# Fitting a nanobody to a HicB family antitoxin

How does a binder grip a surface crowded with acidic side chains? Carboxylates give up water reluctantly, so covering them usually calls for polar partners, while neighbouring hydrophobic groups need close packing and exposed backbone needs hydrogen bonds. This site, formed by the strands, loops and helix of a HicB family antitoxin from a bacterial type II toxin-antitoxin system, poses all these problems to a nanobody. Every structure and outcome here is computed, not measured.

Target sequence: MRYAYPCELTPEEDGGFSASFPDVPEALTCGDDRAEALAMAEDALAVALGAYVRGREDVPRPGPLQPGQVMVAVPSAVAVELAL

Starting nanobody: QVQLVESGGGLVQPGGSLRLSCAASGFSFSRVILGWFRQDPGKEREFVAALVWSSGVTAYADSVKGRFTISRDNAKNTLYLQMNNPKPEDTAVYYCARSRRGYGVSAEENYDYWGQGTQVTVSS

Modelled complex:
Amino acid sequence: MRYAYPCELTPEEDGGFSASFPDVPEALTCGDDRAEALAMAEDALAVALGAYVRGREDVPRPGPLQPGQVMVAVPSAVAVELAL
Amino acid sequence: QVQLVESGGGLVQPGGSLRLSCAASGFSFSRVILGWFRQDPGKEREFVAALVWSSGVTAYADSVKGRFTISRDNAKNTLYLQMNNPKPEDTAVYYCARSRRGYGVSAEENYDYWGQGTQVTVSS
């Protein structure tokens, strides 16, 4: 089972990137370059979704991918928790 | 060295407005996320809103979305929380915090520096 969420990368003036998820606002993060921002986004997404599960709240559903966004997959261990 | 000083708390009527300020100093604003949390006595801190300083990208808890606005003033190194249409359940101590980047914005353990808080009381 695959869970993936659209992620917006917003360039910062000094070369870094902000990473945000329209469907999971809690997973907001940033990094020094595109690769770091995406790595941190994956971690932030996993933590945010895990909190929904632990709080017994409805997990946000991913919306459609918009132009300029990238899909970020949820790690397998977290995906198992979401399916239960 | 790192300082986060909240101000602007007080008593407000339901349906009114209040603006909180957080004066920030002692650190570089590159790749910094600042946030607002709130806490009732005896409860865990609750995420309210966060902002990536350099890009201005924001995130809000569902409970405050559309009523509260987070913003910053680069010239004054100050973070704001504009609280419109407050409700009695918004009564809490409000804290300004700086994130430890890379773990998202909603969990308090992601923040390594905290202000001392400012009380907001929404009367009926």

Each variant is built on, and compared with, the template: the best design so far. The nanobody's binding loops are CDR1, CDR2 and CDR3.

## 1. Arg31→Ser and Ser55→His

Arg31 in CDR1 forms salt bridges with target Glu12, Asp14 and Asp32; Ser55 in CDR2 hydrogen-bonds to target Ser18. With both edits in place, predicted binding is far weaker. No reliable pose emerges, and either lost reach at 31 or added bulk at 55 could be responsible.

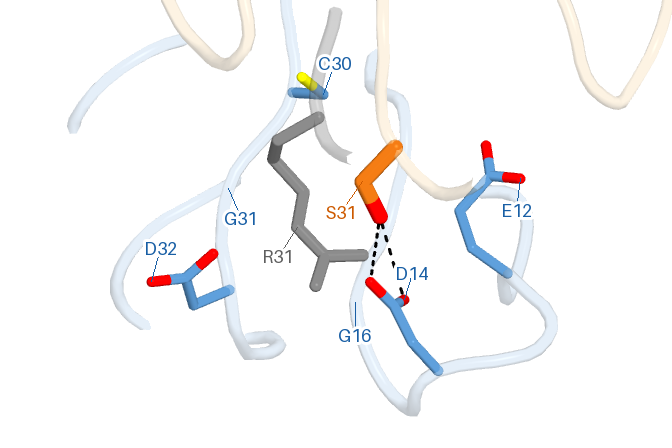
Arg31→Ser near target Glu12, Asp14 and Asp32, with the old side chain gray, the new orange and target residues blue. Here and below, any dashes link polar atoms that lie close in one sampled model; only those that persist from model to model count as bonds in the text.

## 2. Ser30→Glu and Arg31→Tyr

Binder Ser30 hydrogen-bonds to target Asp14, beside Arg31's salt bridges. Think of this pair as a large downgrade to predicted binding. The pose is uncertain, but trading positive charge for negative plausibly repels the acidic patch.

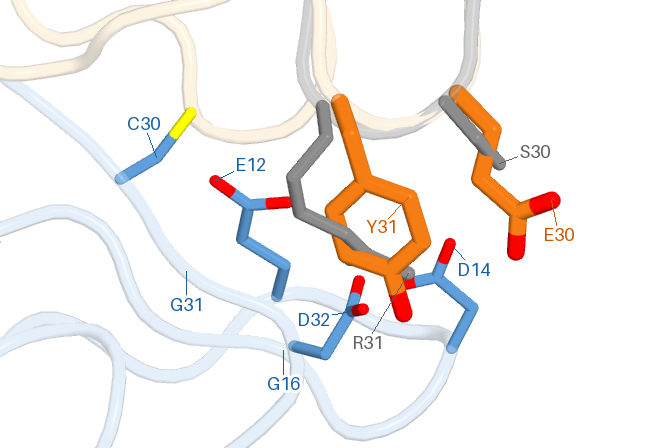
Ser30→Glu and Arg31→Tyr, overlaid on the template's pose near target Glu12, Asp14 and Asp32.

## 3. Ser55→Asn and Gly104→Asp

Ser55 touches target Glu12 and Ser18, while Gly104 in CDR3 only grazes the region around target Glu26. With these edits installed, the nanobody is predicted to be a superior binder, and becomes the template.

Asn55 keeps the Ser18 hydrogen bond and reaches the backbone of target Thr10 and Pro11; Asp104 packs against Glu26. The amide's extra hydrogen bonds may help, though neither edit is tested alone.

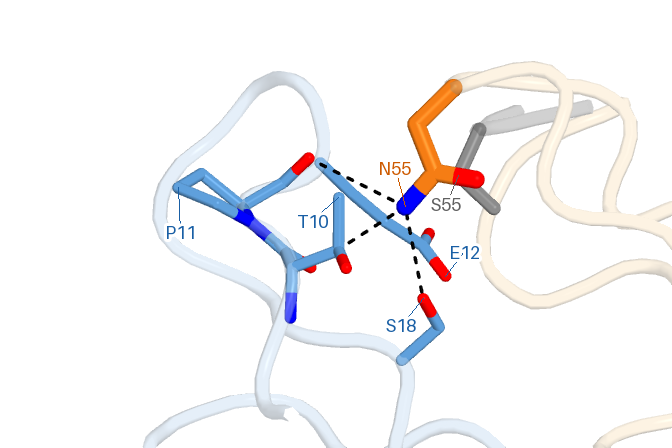
Ser55→Asn beside target Thr10, Pro11, Glu12 and Ser18.

## 4. Asn55→Met and Gly102→Trp

Asn55 holds those hydrogen bonds, and Gly102 skims target Leu28 and Thr29. So, variant versus template: the variant is predicted to bind far more weakly, without a dependable pose. Methionine cannot replace the amide's bonds, and tryptophan may not fit glycine's space.

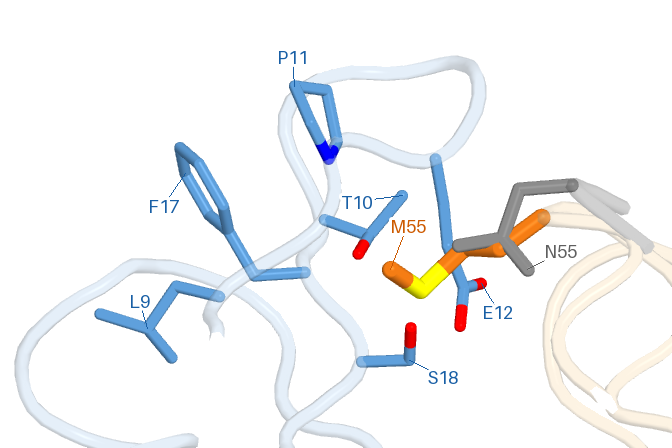
Asn55→Met, overlaid on the template's pose near target Thr10, Pro11 and Ser18.

## 5. Tyr103→Glu and Asp104→Gly

Tyr103 pairs its backbone with target Leu28 and lies against the target helix at Asp43, Ala44 and Val47; Asp104 touches target Glu26. The predicted outcome for engagement is a loss. Glu103 makes a backbone hydrogen bond with target Thr29 but gives up the helix, perhaps repelled by Asp43. Gly104's fainter contact may also contribute.

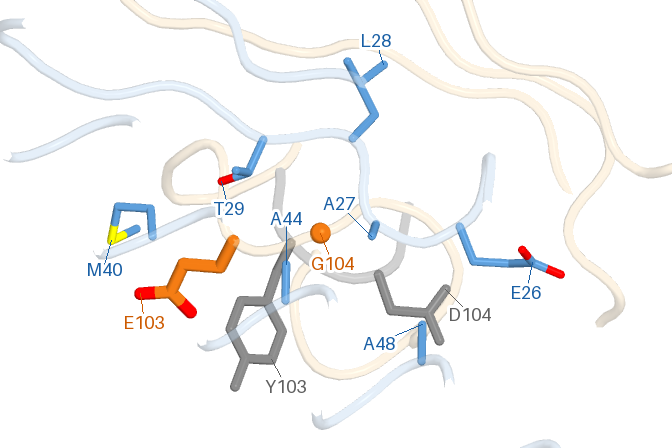
Tyr103→Glu and Asp104→Gly near target Glu26, Leu28, Thr29 and Ala44.

## 6. Arg31→Gln and Asn55→Ile

Arg31 now bridges target Glu12 and Asp32, while Asn55 bonds to the target's strands. In the computational screen, these edits are predicted to weaken binding greatly. The nanobody cannot be placed reliably; isoleucine may leave polar groups unpartnered, and glutamine's share is unclear.

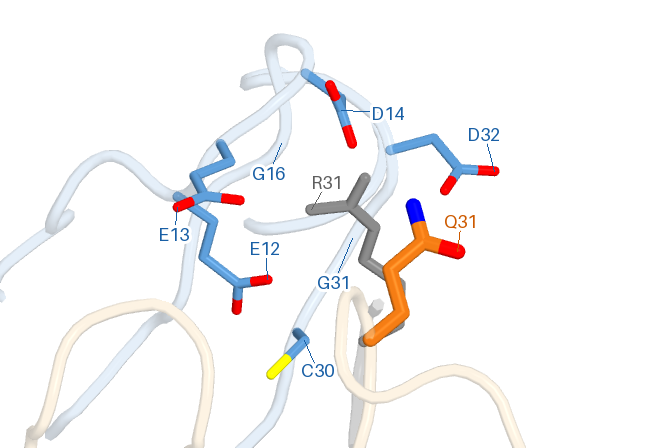
Arg31→Gln, overlaid on the template's pose near target Glu12 and Asp32.

## 7. Arg31→Tyr and Tyr103→Pro

Arg31 meets the acidic patch, and Tyr103 pairs with target Leu28's backbone. With these edits in place, modelled binding is far weaker and the pose unresolved. Proline lacks a backbone NH and could disrupt that pairing, although Tyr31 has now appeared in two losing variants.

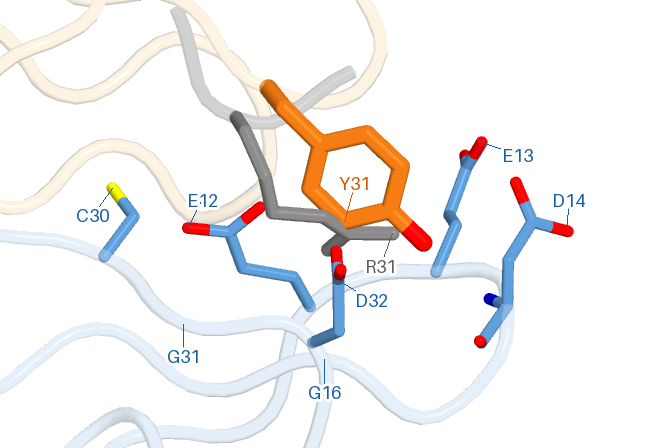
Arg31→Tyr, overlaid on the template's pose near target Glu12, Cys30 and Asp32.

## 8. Arg31→Lys and Asp104→Pro

Arg31 spans target Glu12 and Asp32; Asp104 rests against target Glu26. Think of these edits as a large predicted downgrade. Lys31 bridges only Asp32. Pro104 adds packing against target Val47 and Ala48, but binder Tyr103 loses its backbone pairing. Retaining charge and adding packing apparently cannot offset the altered geometry.

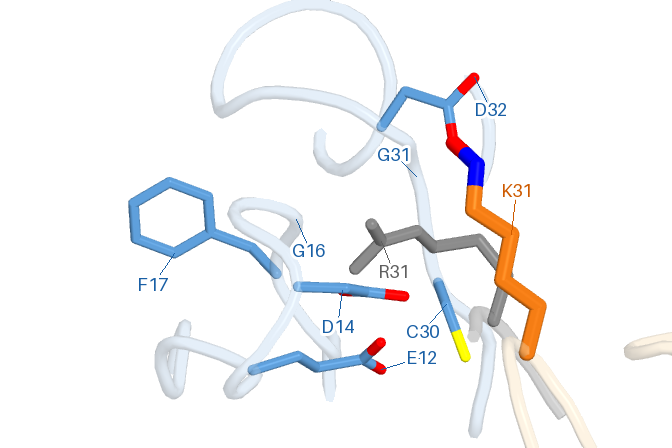
Arg31→Lys near target Glu12, Asp14 and Asp32.

## 9. Val52→His and Asp104→Asn

Val52 in CDR2 covers target Ser18, Leu28 and Cys30; Asp104 contacts target Glu26. With both edits installed, the nanobody is expected to be a far inferior binder. His52 hydrogen-bonds to target Glu12 and Ser18 but leaves Leu28 and Cys30, while Asn104 hardly reaches Glu26. The new polar bonds may not repay the lost packing.

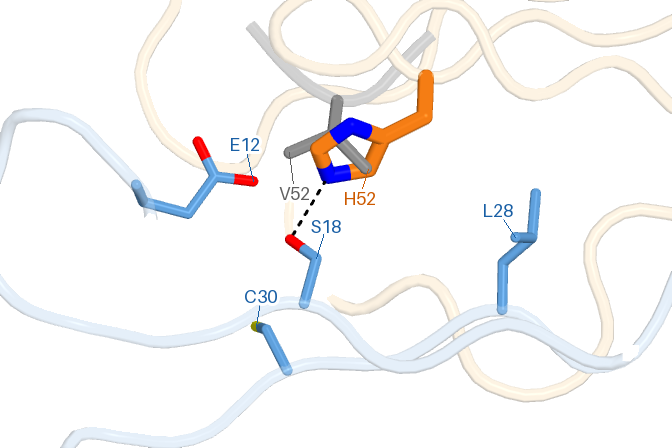
Val52→His among target Glu12, Ser18, Leu28 and Cys30.

## 10. Val52→Leu and Val105→Ile

Both valines touch target Leu28, and Val105 pairs its backbone with target Glu26. So, variant versus template: predicted binding is about the same, and the template stays. The pose shifts and that pairing disappears, yet both replacements still contact Leu28, suggesting some tolerance for larger aliphatic groups.

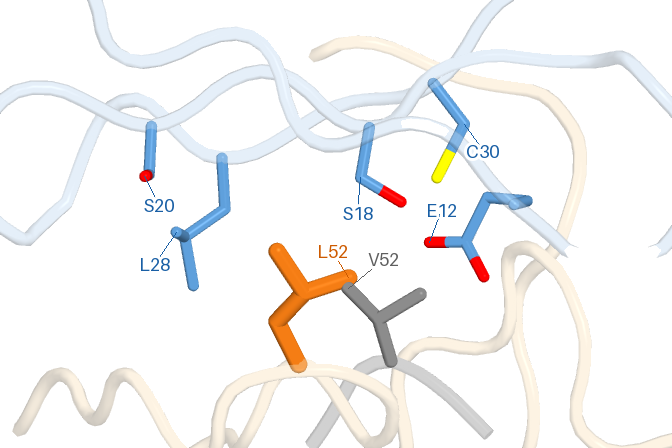
Val52→Leu near target Ser18, Leu28 and Cys30.

## 11. Ile33→His and Tyr103→Met

Ile33 in CDR1 sits on target Leu28 and Cys30, and Tyr103 lines the target helix. The predicted outcome is a large loss, with no trustworthy pose. Polar histidine may suit that hydrophobic spot poorly, but methionine's effect cannot be separated.

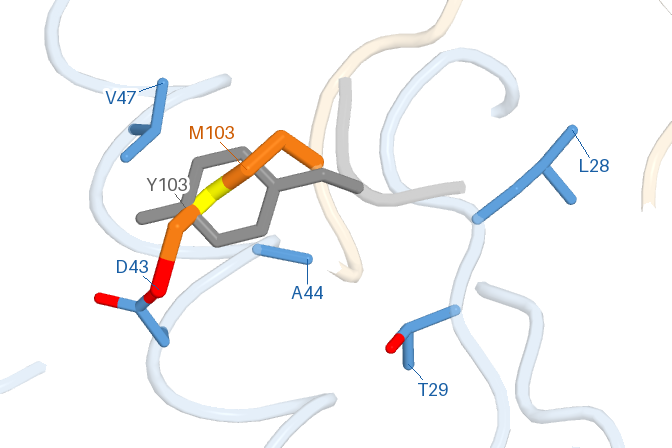
Tyr103→Met near target Leu28, Asp43, Ala44 and Val47.

## 12. Ser54→Lys and Asn55→Lys

Ser54 hydrogen-bonds to target Glu12, and Asn55 to target Thr10, Pro11 and Ser18. The screen predicts that the lysines weaken binding greatly, and leaves the pose unsettled. Despite the nearby acids, these positions probably need short hydrogen-bonding groups more than positive charge.

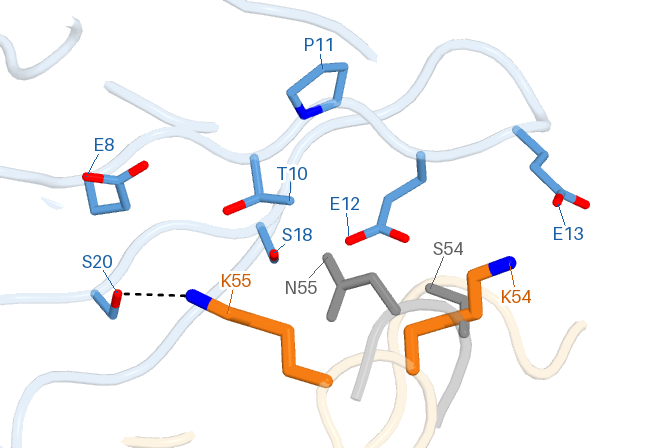
Ser54→Lys and Asn55→Lys near target Thr10, Glu12 and Ser18.

## 13. Arg31→Val and Ser54→Val

Both original side chains make polar contacts with target Glu12. With the valines in place, predicted binding is far weaker. No clear pose results, but valine side chains cannot hydrogen-bond, so the target's carboxylates could lose water without gaining partners.

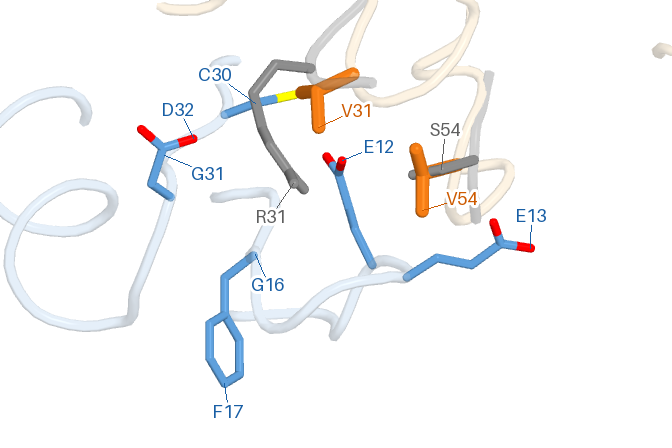
Arg31→Val and Ser54→Val, overlaid on the template's pose near target Glu12 and Asp32.

## 14. Asn55→Lys and Arg101→Asp

Asn55 bonds to the target's strands; Arg101 in CDR3 bridges target Asp32 and Glu36 and leans on Met40. Think of this pair as a severe downgrade to computed binding. The pose is unreliable, though charge reversal beside two acids is a likely penalty, possibly compounded by Lys55.

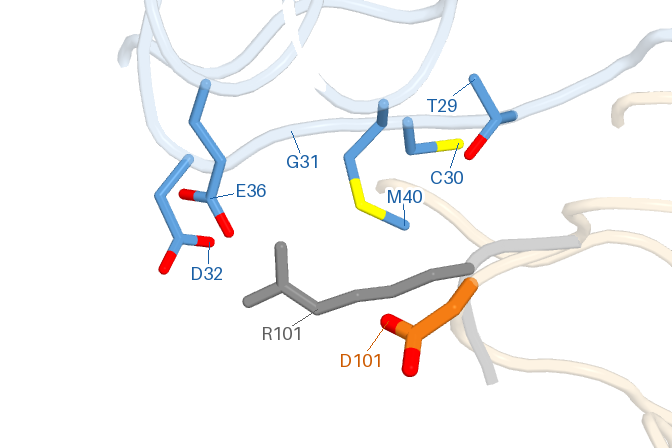
Arg101→Asp near target Asp32, Glu36 and Met40.

## 15. Asn55→Arg and Arg101→Asn

The same strand hydrogen bonds and salt bridges are involved. With these edits installed, the nanobody is predicted to be a far inferior binder, lacking a convincing pose. Net charge is unchanged, which suggests that the placement of each group matters.

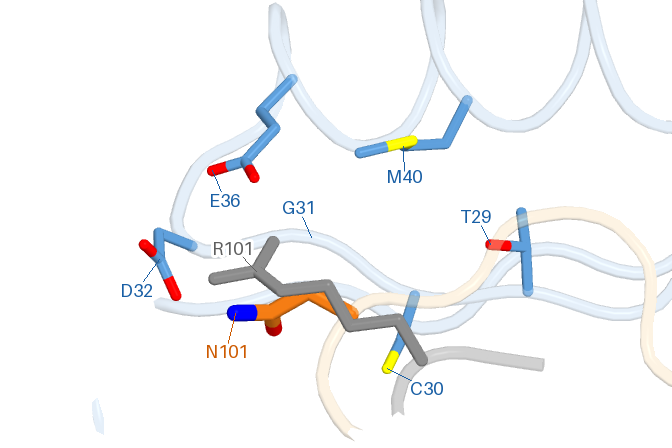
Arg101→Asn near target Asp32, Glu36 and Met40.

## 16. Thr58→Ala and Tyr103→Leu

Thr58 in CDR2 has no persistent target contact; Tyr103 packs along the helix and hydrogen-bonds to target Asp43. So, variant versus template: the variant is predicted to bind tighter, and both edits carry forward.

Leu103 retains the backbone pairing with target Leu28 and packing against Asp43 and Ala44. Ala58 brushes Leu28, and binder Asp104 gains contact with target Ala48. Tyrosine's bond to Asp43 seems dispensable, though either edit could supply the gain.

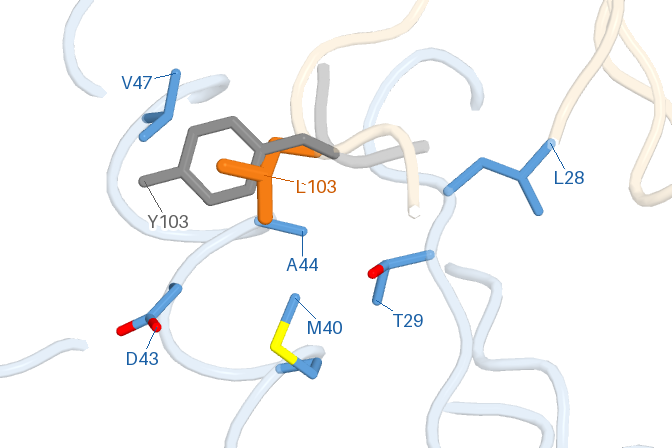
Tyr103→Leu near target Leu28, Asp43 and Ala44.

## 17. Arg31→Asn and Arg100→Tyr

In this template, Arg31 bridges target Glu12, Asp14 and Asp32, while Arg100 in CDR3 makes no lasting target contact. The predicted outcome for engagement is an improvement, and this variant becomes the template.

Asn31 packs against target Cys30 and hydrogen-bonds to Asp32; Tyr100 finds no steady partner. These contacts do not explain the gain. They do show that Arg31's salt bridges are dispensable here, a caution against blaming one edit in earlier pairs.

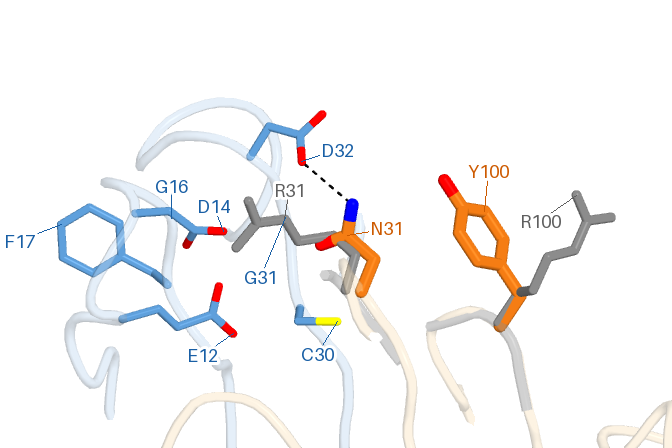
Arg31→Asn and Arg100→Tyr, with target Glu12, Cys30 and Asp32.

## 18. Ala50→Leu and Ala58→Leu

Both CDR2 alanines lightly touch target Leu28. In the screen, these edits are predicted to weaken binding greatly. No credible pose emerges; the larger side chains may crowd the interface or disturb the nanobody's own packing.

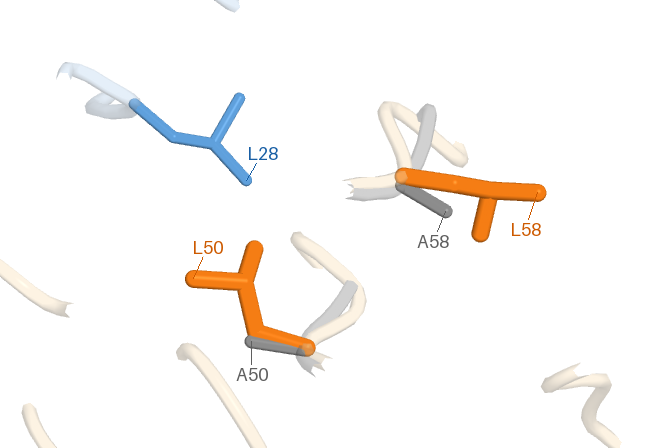
Ala50→Leu and Ala58→Leu, overlaid on the template's pose beside target Leu28.

## 19. Ala58→Lys and Asp104→Glu

Ala58 grazes target Leu28, and Asp104 contacts target Glu26 and Ala48. With these edits in place, predicted binding is weaker. Lys58 has no stable target contact. Glu104 adds packing against target Val47 but brings its charge close to Glu26, a plausible source of repulsion.

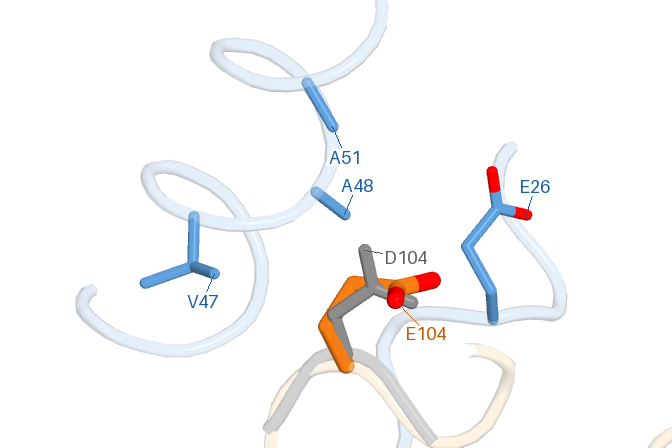
Asp104→Glu near target Glu26, Val47 and Ala48.

## What this target wants

The best design is variant 17, predicted to bind far better than the start, with a confidently modelled interface. It carries Arg31→Asn, Ser55→Asn, Thr58→Ala, Arg100→Tyr, Tyr103→Leu and Gly104→Asp.

Final nanobody: QVQLVESGGGLVQPGGSLRLSCAASGFSFSNVILGWFRQDPGKEREFVAALVWSNGVAAYADSVKGRFTISRDNAKNTLYLQMNNPKPEDTAVYYCARSYRGLDVSAEENYDYWGQGTQVTVSS

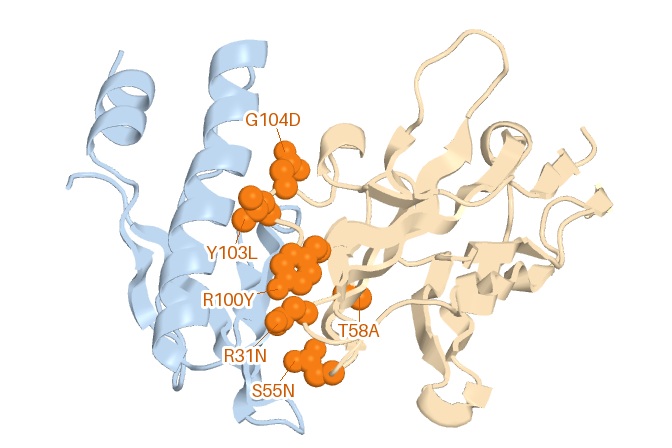
The final complex, with the target pale blue, the binder pale orange and side chains that differ from the start as orange spheres.

The predictions favor short polar side chains at binder positions 54 and 55, bonding to target Glu12, Ser18 and the Thr10 backbone. They favor keeping Arg101 against target Asp32 and Glu36. Position 31 need not be charged: asparagine serves, at least alongside Tyr100.

Around target Leu28, the predictions favor aliphatic side chains at binder positions 33, 52 and 105, and small ones at 50 and 58. Leucine or tyrosine at 103 covers the target helix, with aspartate accepted at 104, while the backbones of 103 and 105 pair with target Leu28 and Glu26.

Because edits come in pairs, individual warnings remain inferences. The predictions disfavor acids at 101 and 103, long cationic or hydrophobic groups at 54 and 55, histidine at 33 and 52, bulk at 102, proline at 103 and 104, and glutamate at 104. Even on this acidic surface, well-placed hydrogen bonds and packing appear to matter more than added positive charge.